# Fitting a minibinder to a stage 0 sporulation protein A homolog

The surface covered by this binder combined the largely hydrophobic face of one helix with a neighboring loop and the start of another helix, edged by charged and polar side chains. It belonged to a stage 0 sporulation protein A homolog from Natranaerobius, and the sequence used may represent a single domain.

Target sequence: MKGRILVVDDQAGIRMLIKEVLELESHQVETVSTGEDFFNLLKQDDYDFMIVDLLLPGYAGSELLTELNKYASLSKAMVISGIGCPETREKVKKQGVADYMEKPFDLQTLKEKVQRSLEQITA

The starting minibinder, 67 residues long, laid two helices across that surface: SREEIRALLRAVKRLMDEVPERLRELFEEYRRNGGGGPDVEEIADFIDVYLILQEQAEKFEAQLAQQ

All structures and outcomes here were computed, so every change in binding is a prediction rather than a measurement. Each mutant was made from the best design so far, the incumbent, and compared with it. Substitutions were carried forward only when a mutant became the incumbent.

## 1. L15A and F46W

On the binder's first helix, L15 rested against target M16 and E20; on the second, F46 covered target A12, G13 and M16. Predicted affinity fell, and the mutant could not be placed reliably. Shrinking one side chain while enlarging the other may have spoiled the fit around M16.

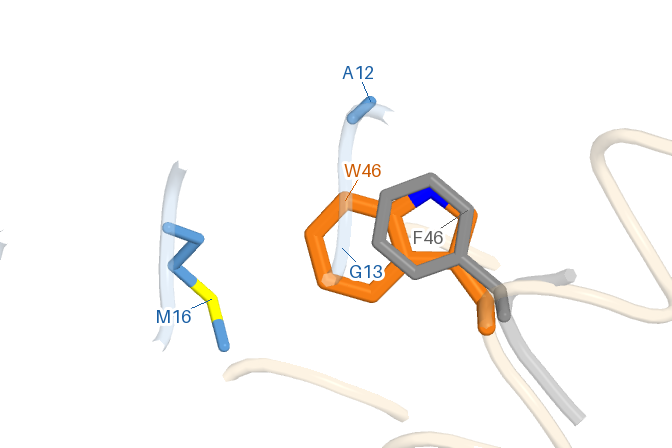
F46W beside target A12, G13 and M16, with the old side chain gray, the new one orange and target residues blue. These views use one predicted model apiece and draw its polar contacts as dashes; some don't hold up in repeat predictions, and the text doesn't count them.

## 2. Q56Y and K59Q

Binder Q56 hydrogen-bonded to the backbone of target L107, while K59 made a salt bridge with target D106 and a hydrogen bond to Q108. Predicted affinity fell sharply, leaving no clear binding geometry. Glutamine lacks lysine's charge, and tyrosine was perhaps too bulky so near the target backbone.

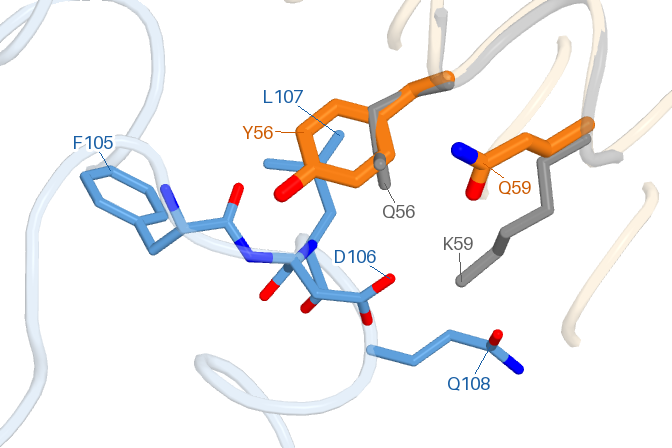
Q56Y and K59Q overlaid on the incumbent's pose, near target D106, L107 and Q108.

## 3. A11I, R14D, F46Y and I52Y

Binder A11 touched target L24, R14 paired with E20, F46 covered the patch around G13, and I52 met P104. There was a large fall in predicted affinity, and the modelled complex was uncertain. Repulsion between the new aspartate and target E20 was one plausible cause.

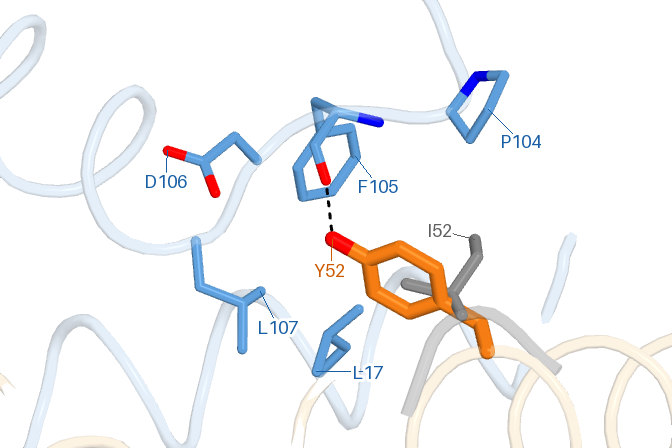
I52Y among target L17, P104, F105 and L107.

## 4. A11L and Q56M

Binder A11 sat against target L24, and Q56 bonded to the backbone of target L107. The mutant's predicted affinity fell steeply. Its contacts were unresolved, but methionine cannot reproduce an amide's hydrogen bonding, which may have mattered.

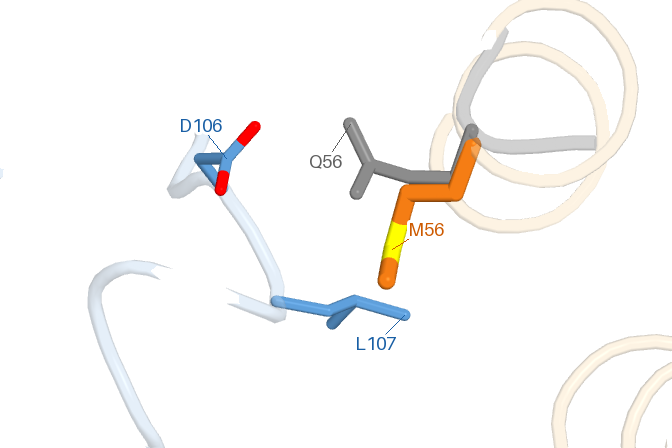
Q56M overlaid on the incumbent's pose, beside target D106 and L107.

## 5. R14N and K59Q

Binder R14 and K59 formed salt bridges with target E20 and D106, respectively. With both made neutral, predicted affinity fell a long way and no dependable pose emerged. The charge pairs had probably helped position the helices, though neither was tested alone.

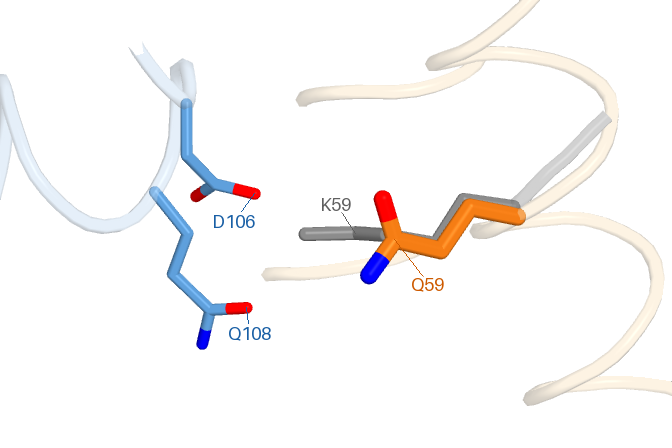
K59Q next to target D106 and Q108.

## 6. D45E and K59W

Binder D45 hydrogen-bonded to target Q11, and K59 reached target D106 and Q108. Predicted affinity fell heavily, and the binder's placement was doubtful. Losing the lysine's charge was again a suspect, although the longer glutamate might also have fitted Q11 poorly.

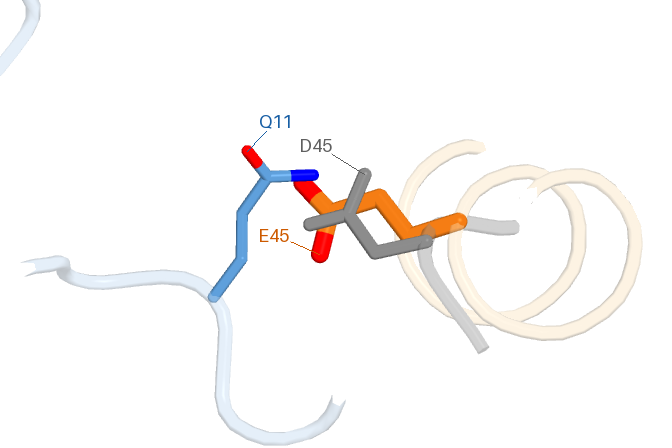
D45E overlaid on the incumbent's pose, by target Q11.

## 7. F46W and L53E

Binder F46 lay over target A12, G13 and M16, while L53 only grazed target L17. A sharp fall in predicted affinity followed, without a trustworthy structure. Glutamate near a hydrophobic surface may have had to shed water with no compensating partner.

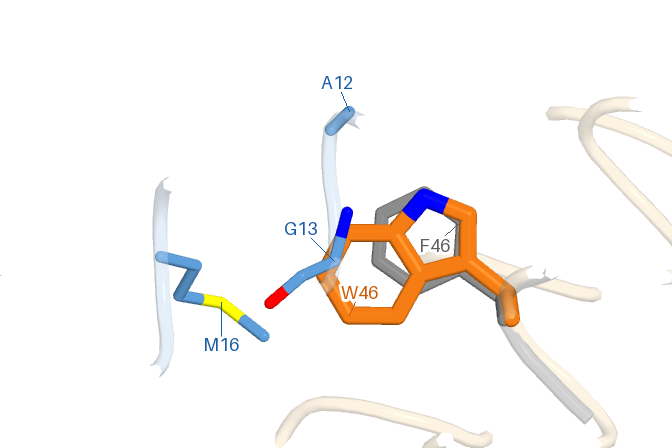
F46W overlaid on the incumbent's pose, against target A12, G13 and M16.

## 8. A7M, L8F, R22M and I52A

Binder L8 nestled against target V21 and Q108, and I52 against P104; A7 and R22 merely brushed target L24 and M16. Predicted affinity fell far below the incumbent's. With the pose uncertain, crowding at position 8 and lost packing at 52 were only possibilities.

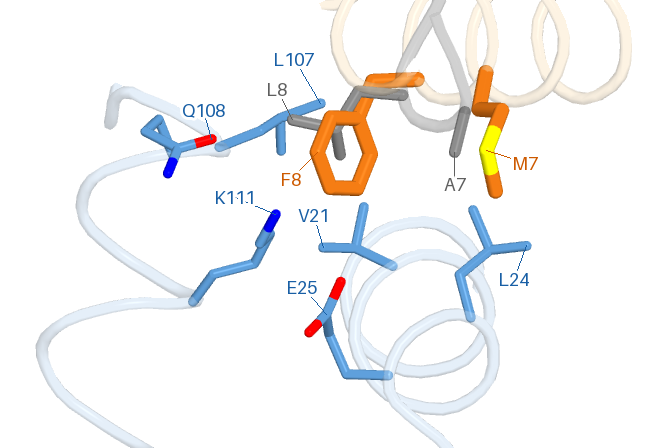
L8F and A7M near target V21, L24 and Q108.

## 9. A7D, L15F, V49T and Q56N

Binder A7 skimmed target L24, L15 met M16 and E20, V49 covered G13, and Q56 bonded to L107. Predicted affinity fell greatly, and no reliable contacts could be read. The added polarity at positions 7 and 49 may have suited their nonpolar neighbors poorly.

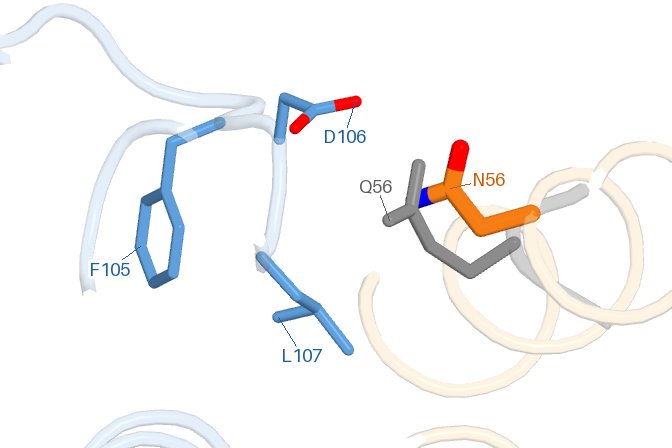
Q56N overlaid on the incumbent's pose, beside target F105, D106 and L107.

## 10. R22W and L53I

Binder R22 and L53 made only light contact with target M16 and L17, respectively. The pair lowered predicted affinity and left the pose unsettled. Those faint contacts did not explain why.

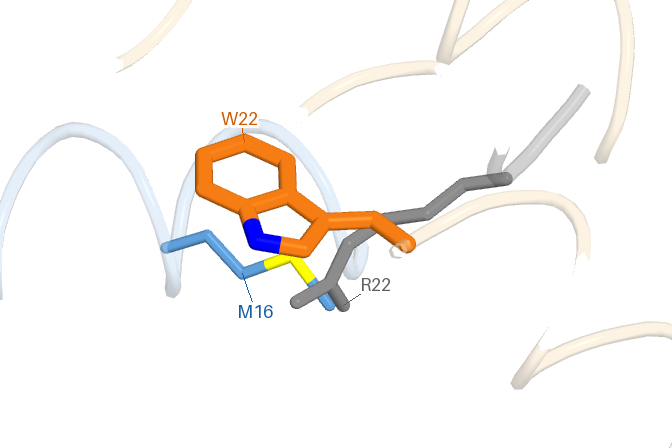
R22W beside target M16.

## 11. A11I and F60Y

Binder A11 touched target L24, and F60 leaned on target Q108. Predicted affinity rose, and this mutant became the incumbent.

I11 kept the L24 contact, and binder A7 now settled against that leucine too. Y60 hydrogen-bonded to the backbone of target Q108, although binder K59 lost its own bond to that residue. Tyrosine adds a hydroxyl to the existing ring and isoleucine offers more hydrophobic surface, so either could have helped. A11I had also been in mutant 3, suggesting that its companions caused that fall.

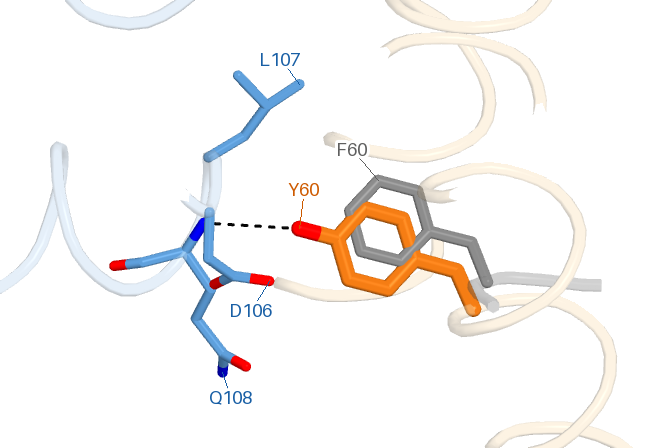
F60Y alongside target D106, L107 and Q108.

## 12. V12T and Y60H

Binder V12 scarcely reached target L107, while Y60 bonded to the backbone of target Q108. Predicted affinity fell steeply. T12 remained marginal and H60 had no lasting contact, though binder V49 gained one with target I14. Histidine was probably too short to stand in for tyrosine, but threonine may have shared the blame.

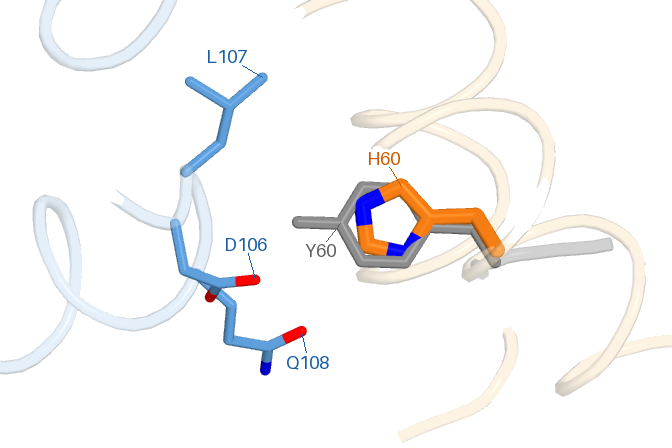
Y60H near target D106, L107 and Q108.

## 13. E3R, L15F, I52M and Q56N

Binder E3 had no regular partner, L15 met target M16 and E20, and I52 touched P104. Q56 lay against target D106 and L107, hydrogen-bonding to the former and to the latter's backbone. Predicted affinity rose, and all four substitutions were carried forward.

F15 extended its reach to target L17, M52 spread over I14, P104 and F105, and N56 bonded to the backbone of F105 and L107. R3 stayed off the interface. Elsewhere, binder L8 and I11 gained packing around target V21, while F46 lost its contacts.

Fuller hydrophobic coverage and a shorter amide suited to the loop's backbone were likely contributors. L15F and Q56N had both appeared in mutant 9, so their company evidently mattered.

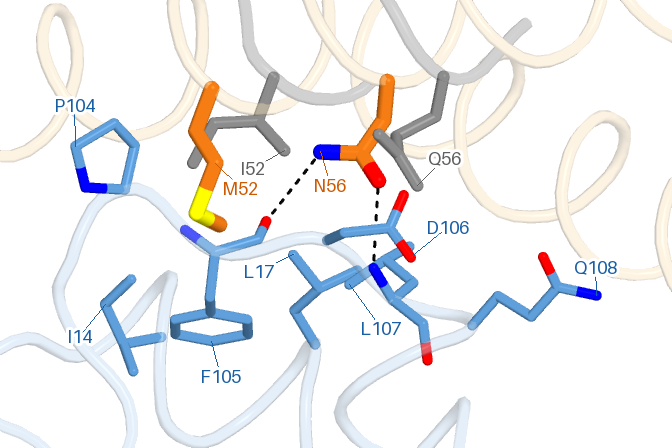
Q56N and I52M among target I14, P104, F105 and L107.

## 14. V12A and F46W

In the incumbent, V12 just brushed target L107 and F46 no longer touched the target consistently. The result was a rise in predicted affinity and a new incumbent.

W46 lay on target A12 and G13, whose minimal side chains leave room for a broad ring. Binder A12 stayed peripheral and L53 gained contact with target L107, while M52 lost packing on I14 and K59 on D106. Tryptophan plausibly spanned a gap that phenylalanine no longer bridged. In mutants 1 and 7 it had come with different partners on a different background, and a contribution from V12A could not be excluded.

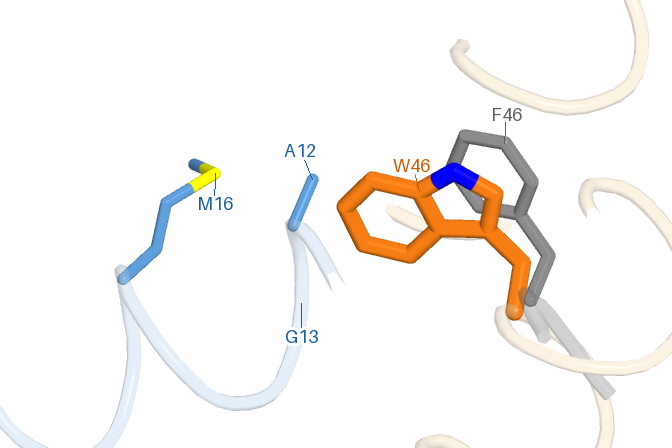
F46W over target A12, G13 and M16.

## 15. R3E, V19A, A57K and Y60F

Of these binder residues, only Y60 steadily engaged the target, hydrogen-bonding to D106 and the backbone of L107 and Q108. Predicted affinity fell. F60 rested on L107 without those bonds, and binder R22 lost contact with target M16. The missing hydroxyl was the likeliest cause, though it was not tested separately.

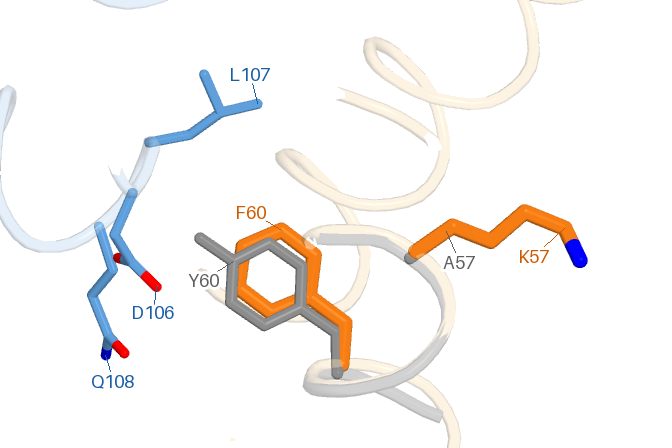
Y60F and A57K beside target D106, L107 and Q108.

## 16. E18I and L53N

Binder E18 had no persistent contact, whereas L53 sat against target L17 and L107. Predicted affinity fell sharply, with no credible pose. As in mutant 7, a polar side chain at position 53 probably suited its hydrophobic surroundings badly.

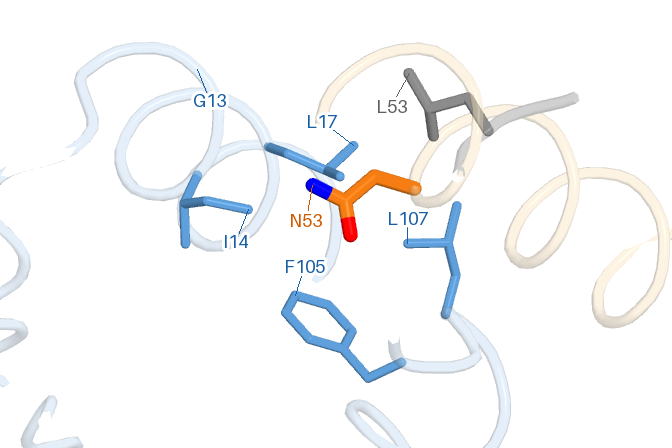
L53N overlaid on the incumbent's pose, among target I14, L17, F105 and L107.

## 17. R3E, R22M, E41K and A57R

Binder R22 leaned on target M16, and the other three had no stable partner on the target. Predicted affinity was essentially unchanged, so the incumbent stayed. K41 formed a salt bridge with target D10, but binder D45 now sat near that same negative charge, and M22 let go of M16. The gain and the losses may have cancelled.

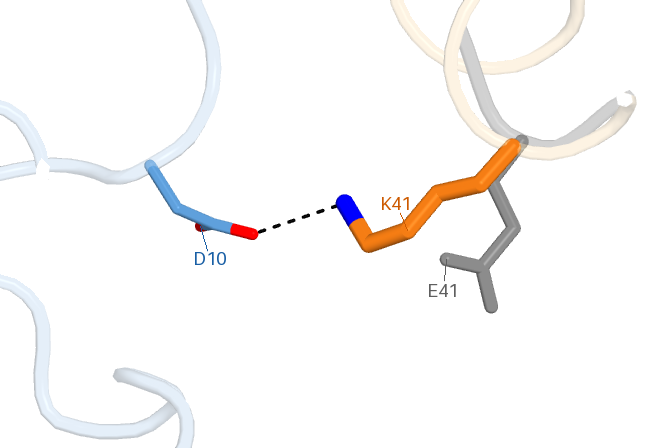
E41K next to target D10.

## 18. E4W, I5A, A7G and L8R

Binder E4 paired with target K111 while lying near the like-charged E25, and L8 fitted against V21, L107 and Q108. I5 and A7 lightly touched target Q108 and L24. A large fall in predicted affinity came with an unreliable structure. Possible causes included a charge buried at position 8, the lost salt bridge and glycine's tendency to loosen helices.

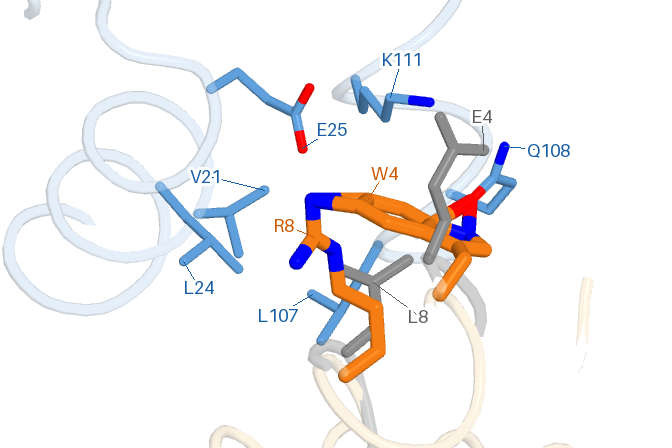
L8R and E4W near target V21, E25, L107 and K111.

## 19. L8W and N56H

Binder L8 contacted target V21, L107 and Q108, and N56 bonded to the backbone of target F105 and L107. Predicted affinity fell heavily, and the binder could not be positioned with confidence. Both rings may have been too bulky, echoing mutants 2 and 8.

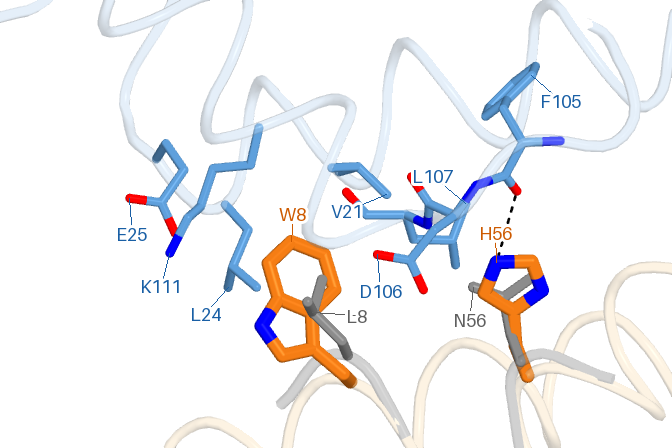
L8W and N56H among target V21, F105 and L107.

## What this target wants from a binder

Mutant 14 was the best design overall, with a confidently modelled interface and predicted affinity far above the start. It carried E3R, A11I, V12A, L15F, F46W, I52M, Q56N and F60Y.

Final sequence: SRREIRALLRIAKRFMDEVPERLRELFEEYRRNGGGGPDVEEIADWIDVYLMLQENAEKYEAQLAQQ

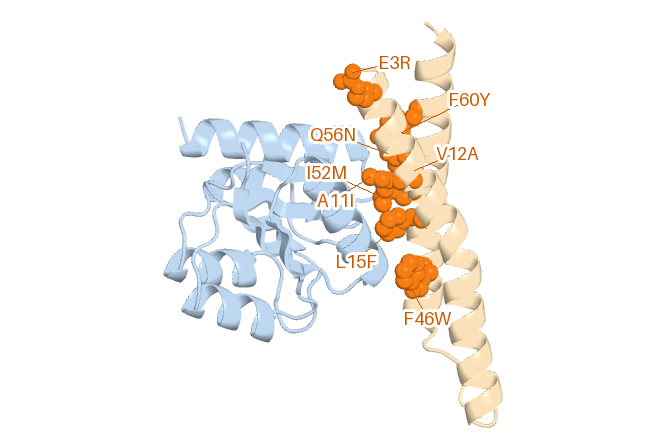
The final complex, with the target pale blue, the binder pale orange and side chains that differ from the start as orange spheres.

The predictions favored a hydrophobic center. On the binder's first helix, L8 and I11 covered the area around target V21, and aromatic F15 lay across M16, L17 and E20. On the second, W46 and V49 covered target G13 and its neighbors, flexible M52 met P104 and F105, and L53 touched L17 and L107.

Around that center, they favored well-placed polar groups: a short amide at binder position 56 and a tyrosine at 60, both bonding to the target's backbone between F105 and Q108. Binder E4, R14 and K59 retained salt bridges with target K111, E20 and D106, and D45 kept its bond to Q11.

They disfavored mutants with polar residues at binder position 53, rings or charge at 8, rings or methionine at 56, a replacement for tyrosine at 60, or no positive charge at 14 or 59. Because substitutions always came in groups, these preferences are inferences, and the same side chain could fare differently in different company.